# Fitting a nanobody to the helices and strands of PZ12b

This site on PZ12b, a protein from Campylobacterales, posed a problem of mixed chemistry. Its helices and strands set nonpolar side chains among lysines and other polar groups, so a binder had to cover greasy surface without stranding charges away from water.

Target sequence: MLTIETSKKFDKDLKILVKNGFDLKLLYKVVGNLATEQPLEPKYKDHPLKGDLKDFRECHLKPDLLLVCQIKKQENTLFLVRLGSHSELF

Starting nanobody (VHH): EVQLVESGGGLVQPGRSLTLSCAASGFTVLGFITGWYRQAPGKQRELVAAILSRLNYYADSVKGRFTISRDNAKNSIYLQMNSLRPEDTALYYCARAIRMDEEPTADYWGQGTQVTVSS

The two are predicted to dock like this:
């Protein structure tokens, strides 16, 4: 099981979402599957990012709620980078 | 080897407070979803509170009364239980959670500590 780490921006992103009624169970479910390296269901659209972000992945917790993360295999770490809409993150 | 050791359970009167402790070894608590579950007699085990990084989750039945916290130096998590009610009577487990969907799962559980709230 990968060790979970979060960026300061991710913590801030999530705090705002929780204040606005985001259900933490959804995040914990997806993060749990990622940390155990289990396949996500197709609806989460987990895929690598391209270009300068090629070392990162995104998945869709909701149609316009994206989790950006990185799996650092050598460090046994799942790093949570950002959480938000496509326009907020890109 | 991963170990989770709960302590602090006991018999208390309604309206009183109790603090549960969970000492973890074999992993760093900060890097995992960890929390407290409880199981009352004849009931299914239910999630009470969880912590990841600086974010806390609480079941609706305990919001405003219970507080989960983490001490990184001691590699421990705590559950402060205030305004205890008879309905809080249960065996309380510390756990390293995998997910929090319809069937809550963890890959490691503590032995449990009994909390009994009665007159």
């Amino acid at each position: 099981m990968l060790t979970i780490e979060t960026s300061k921006k991710f913590d801030k992103d999530l705090k705002i979402l929780v204040k606005n009624g985001f259900d933490l169970k959804l995040l914990y479910k997806v993060v749990g599957n990622l940390a155990t390296e289990q396949p996500l269901e197709p609806k989460y659209k987990d895929h690598p990012l391209k270009g300068d972000l090629k070392d990162f992945r995104e998945c869709h917790l909701k149609p316009d709620l994206l989790l950006v993360c990185q799996i650092k295999k050598q460090e046994n770490t799942l790093f949570l980078v950002r959480l938000g809409s496509h326009s907020e993150l890109f | 080897e991963v170990q989770l050791v709960e302590s602090g359970g006991g018999l208390v009167q309604p309206g009183r407070s109790l603090t549960l402790s969970c000492a973890a070894s074999g992993f760093t608590v900060l890097g995992f979803i960890t929390g407290w579950y409880r199981q009352a007699p004849g009931k299914q085990r239910e999630l009470v509170a969880a912590i990841l990084s600086r974010l806390n989750y609480y079941a609706d039945s305990v919001k405003g009364r219970f507080t989960i916290s983490r001490d990184n130096a001691k590699n421990s998590i705590y559950l402060q239980m205030n305004s205890l009610r008879p309905e809080d009577t249960a065996l309380y487990y510390c756990a390293r959670a995998i997910r929090m969907d319809e069937e809550p799962t963890a890959d490691y559980w503590g032995q449990g500590t009994q909390v009994t709230v009665s007159s």

Residues are numbered sequentially along each chain, not by an antibody scheme. Every structure and outcome here was predicted by a model, and none was tested at the bench. Each mutant carried one edit to the running best and was compared with it.

## CDR2 and the target helices

The first mutant carried L55F in CDR2. The starting design had no reliable pose, so the leucine's contacts were unknown. Predicted binding improved, and this mutant became the running best. F55 lay against target D11, L14, K15 and L24, with a backbone hydrogen bond to target Y28. The ring probably reached across this patch better than the shorter, branched leucine.

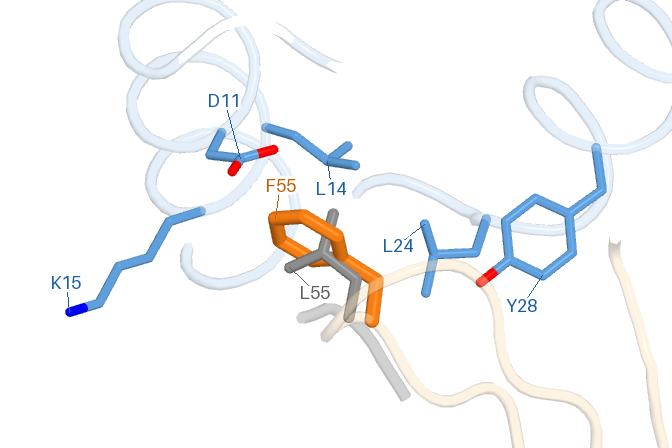
L55F beside target D11, L14, K15, L24 and Y28, with the old side chain gray, the new one orange and target residues blue. Only one of the repeated predictions is pictured each time, with dashes for its possible hydrogen bonds; some don't hold up in repeat predictions, and the text doesn't count them.

F55M exchanged that ring, with its spread of helical contacts, for a flexible thioether. Predicted binding was essentially unchanged, and F55 stayed. Methionine kept target L14, L24 and the hydrogen bond but gave up D11 and K15, while binder A97 gained target M1 and binder R99 gained target G32 and T36. Nonpolar reach apparently mattered more than aromaticity.

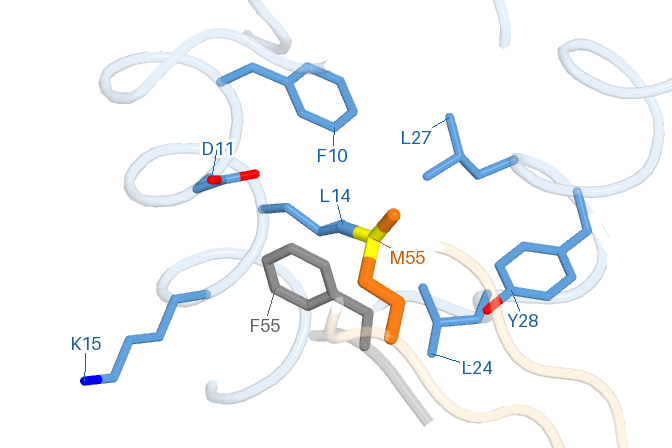
F55M among target F10, D11, L14, K15, L24, L27 and Y28.

## The loops around target Y28 and M1

In CDR3, M100Q put an amide in place of a methionine that rested on target Y28. The calculation showed no real preference, so M100 was retained. Glutamine only grazed target K25 and K29, suggesting that this particular contact with the tyrosine was dispensable.

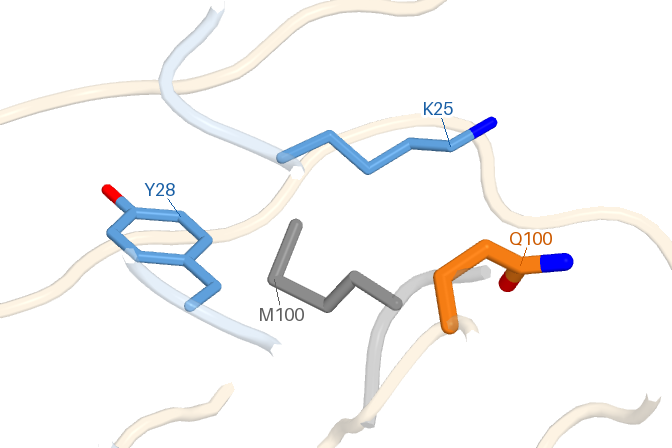
M100Q near target K25 and Y28.

L52F enlarged a CDR2 leucine that touched both target I4, on a strand, and Y28, on a helix. Predicted binding was reduced. No dependable pose emerged, perhaps because a rigid ring could not fit the space that leucine occupied.

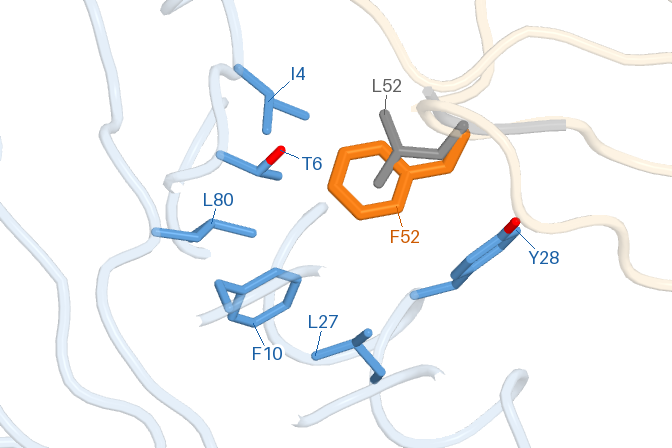
L52F with target I4, T6, F10, L27, Y28 and L80.

At the base of CDR3, R96V removed an arginine that just brushed target M1. This left predicted binding about the same, and the edit was not kept. Valine made no consistent target contact, although binder R99 picked up target T36 and binder M100 picked up target K25 and K29. The charge at 96 seemed unnecessary.

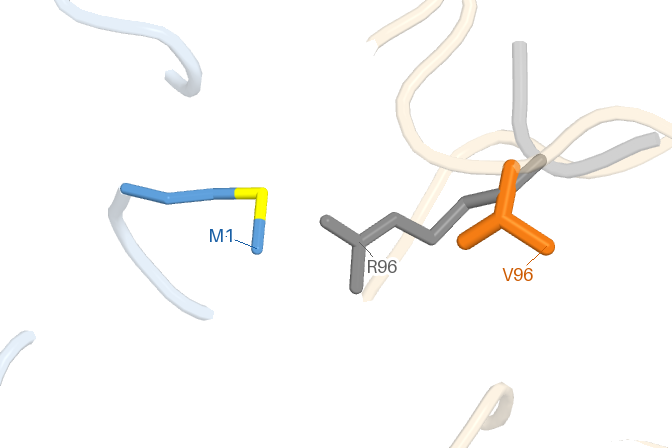
R96V beside target M1.

The next mutant, R96Y, replaced the same lightly engaged arginine with an aromatic residue. It was strongly disfavored by the calculation, and the complex could not be placed with confidence. Since valine was tolerated, the likely trouble was the ring's rigid bulk disturbing the loop base.

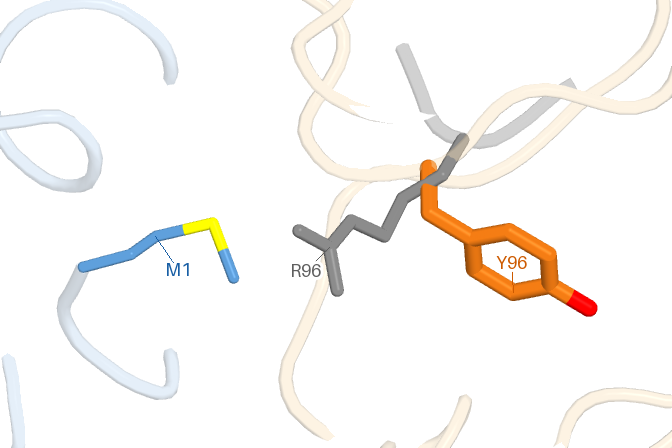
R96Y beside target M1.

I51F altered a CDR2 residue with only a glancing contact to target Y28. Predicted binding fell, and the mutant had no reliable pose. So small a contact hardly explained the loss; the larger side chain may have disturbed the nanobody's own packing beneath CDR2.

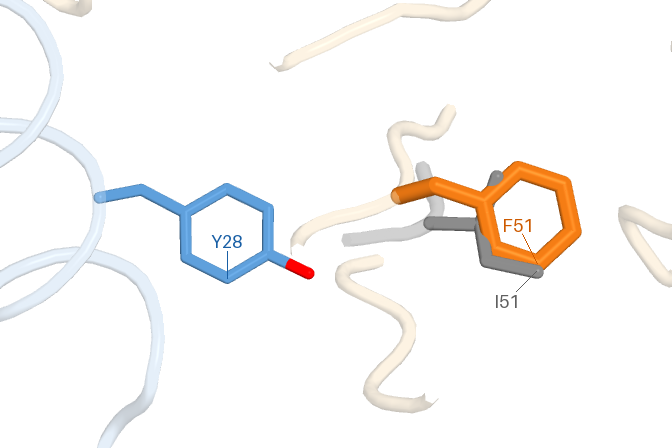
I51F near target Y28.

In CDR1, I33E introduced a carboxylate where isoleucine lay against target I4 and Y28. Predicted binding was greatly reduced, with no credible pose remaining. Burying a charge against these largely nonpolar neighbors would probably cost hydration with little in return.

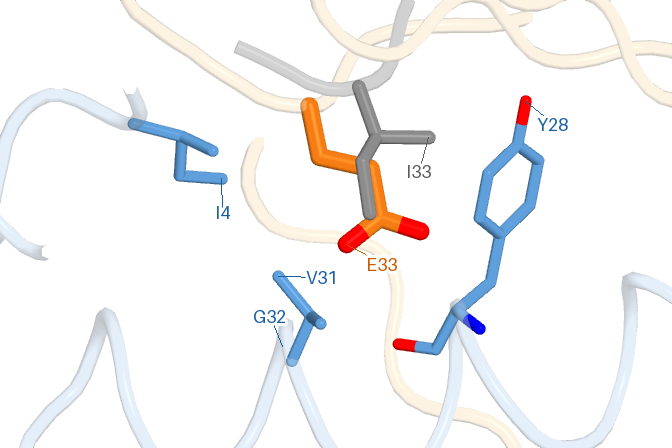
I33E with target I4, Y28, V31 and G32.

## CDR2 and CDR3 along the helical face

F55G removed the side chain that covered target D11, L14, K15 and L24. The calculation disfavored this heavily and gave no trustworthy pose. Glycine presumably left the patch uncovered and loosened the loop, consistent with a need for the reach of phenylalanine or methionine.

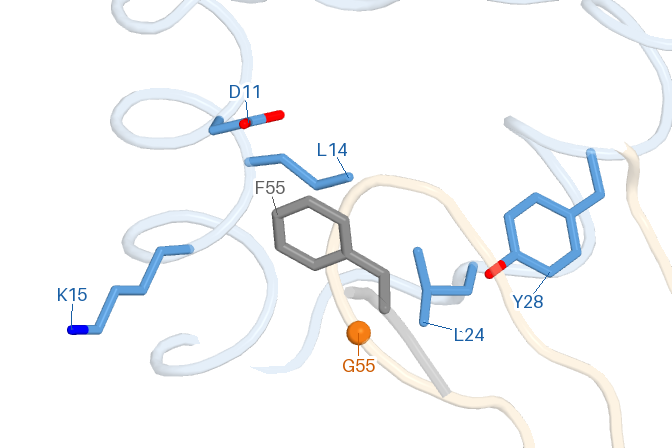
F55G laid onto the earlier design's pose, with target D11, L14, K15, L24 and Y28.

D101S neutralized a CDR3 aspartate at the fringe of target K29. The result was reduced predicted binding. Serine still skimmed that lysine, and binder M100 gained contact with it. A lost charge attraction, which needs no tight packing, was a plausible cause.

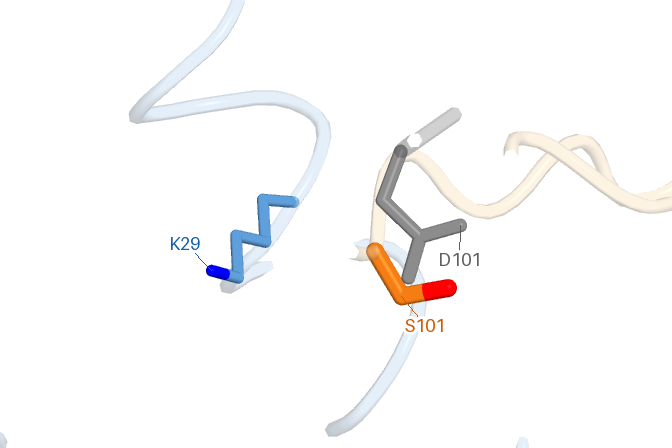
D101S near target K29, with the old binder laid onto the new pose.

A97G took a methyl group from the base of CDR3, where alanine made marginal contact with target M1. Predicted binding improved greatly, and the running best now carried L55F and A97G. Glycine remained marginal to target M1, while binder R99 gained target T36 and binder M100 gained target K25 and K29. Extra backbone freedom may have let the loop settle onto the helix. However, R96V had added the same contacts without benefit, so they alone did not explain the gain.

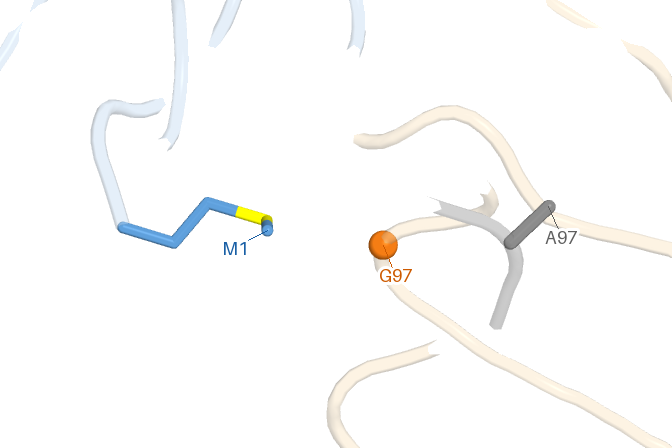
A97G beside target M1.

## CDR1 and the target's N-terminal strand

I33M substituted a longer, unbranched side chain for the isoleucine bridging target I4 and Y28. Predicted binding dropped sharply. Methionine touched target Y28 and V31 but no longer I4, and binder A50 lost its contact with the tyrosine. Hydrophobicity alone seemed insufficient without the shape to engage strand and helix together.

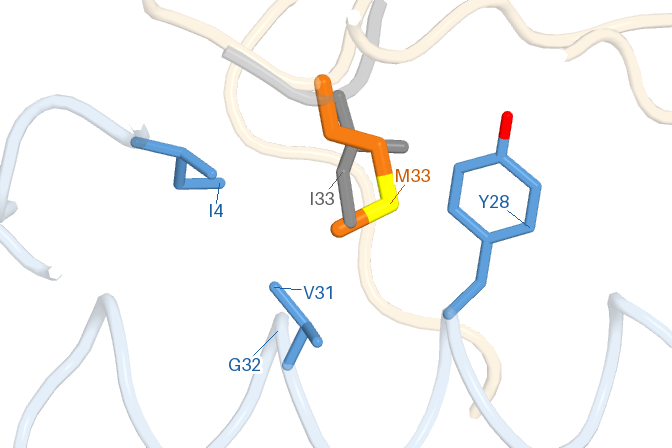
I33M among target I4, Y28, V31 and G32.

Next door, F32V shrank a binder residue that leaned on target M1. The calculation disfavored it. Valine still met that methionine, and binder I33, R96 and R99 gained contacts with target V31, M1 and Q38, respectively, while binder F55 lost target K15. The smaller side chain may have covered the methionine less well and let the nanobody shift.

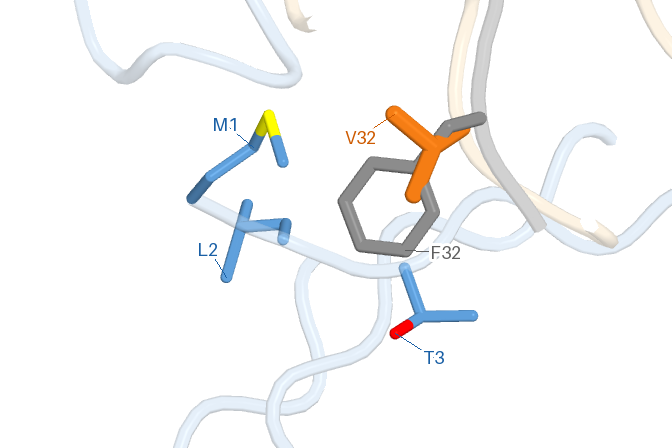
F32V with target M1, L2 and T3.

## CDR2 and CDR1 on either side of target Y28

Y57V removed a CDR2 ring that sat against target K25 and Y28. Predicted binding barely moved, so Y57 remained. Valine held both contacts and added target L24. Binder D60 formed a salt bridge with target K25, while binder F55 lost target K15. These gains may have offset the missing ring.

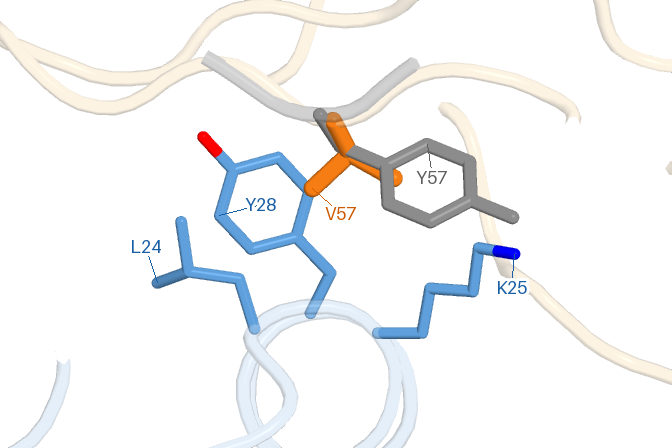
Y57V against target L24, K25 and Y28.

N56P placed proline where a CDR2 asparagine lightly touched target L24 and Y28. This mutant was favored by the calculation and became the running best. Proline only grazed target L24, binder Y57 gained packing against that leucine, and binder A50 lost target Y28. By restricting the backbone, proline may have held its neighbors F55 and Y57 in a useful arrangement.

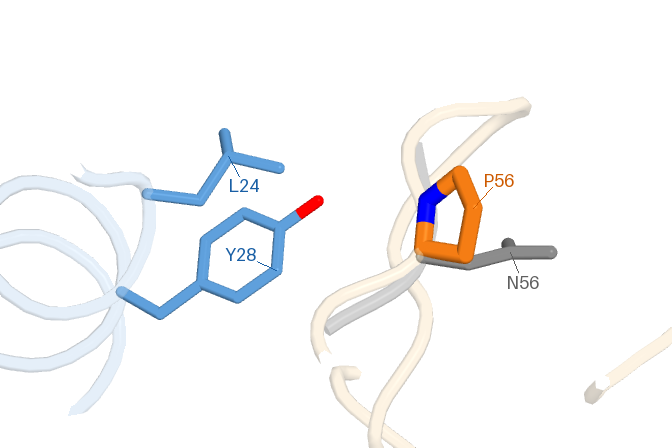
N56P near target L24 and Y28.

I33F put an aromatic ring at the CDR1 position that spanned target I4 and Y28. A large reduction in predicted binding followed. Phenylalanine kept only the tyrosine, and binder Y57 lost target L24, although binder R99 gained target Q38. As with methionine, the strand contact disappeared, again suggesting a space suited to isoleucine's compact, branched shape.

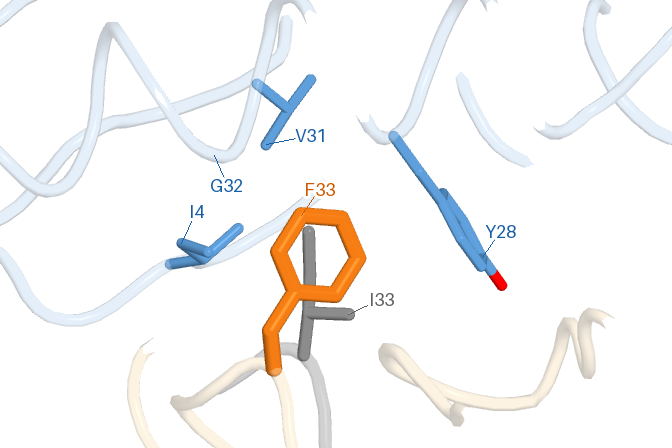
I33F with target I4, Y28, V31 and G32.

## The interface as a whole

The best design overall combined L55F, N56P and A97G. Its predicted binding was greatly improved over the start, and its interface was modelled with confidence.

Final sequence: EVQLVESGGGLVQPGRSLTLSCAASGFTVLGFITGWYRQAPGKQRELVAAILSRFPYYADSVKGRFTISRDNAKNSIYLQMNSLRPEDTALYYCARGIRMDEEPTADYWGQGTQVTVSS

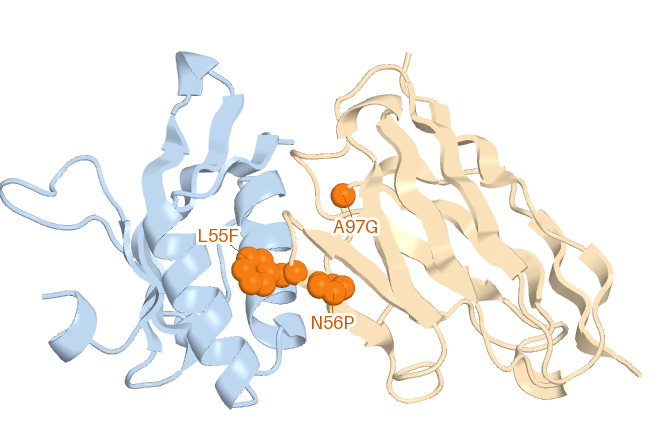
The final complex, with the target pale blue, the binder pale orange and side chains that differ from the start as orange spheres.

The predictions favored a binder that surrounded target Y28 with well-fitted nonpolar side chains. Binder I33 and L52 linked that tyrosine to target I4, whose backbone was hydrogen bonded to that of binder G31. Binder position 55 needed a long hydrophobic residue, phenylalanine or methionine, over target L14 and L24, whereas position 57 accepted tyrosine or valine.

Toward the edges, the calculation preferred phenylalanine to valine at binder 32, against target M1. It also preferred aspartate to serine at binder 101, which in the final model hydrogen bonded to target N33. Binder R99 and M100 lay along the same helix, though glutamine had been tolerated at 100. Proline at binder 56 and glycine at 97 were favored despite little direct contact, probably through loop shape.

The predictions argued against charge or a differently shaped hydrophobe at binder 33, aromatic bulk at 51, 52 or 96, and removal of the side chain at 55.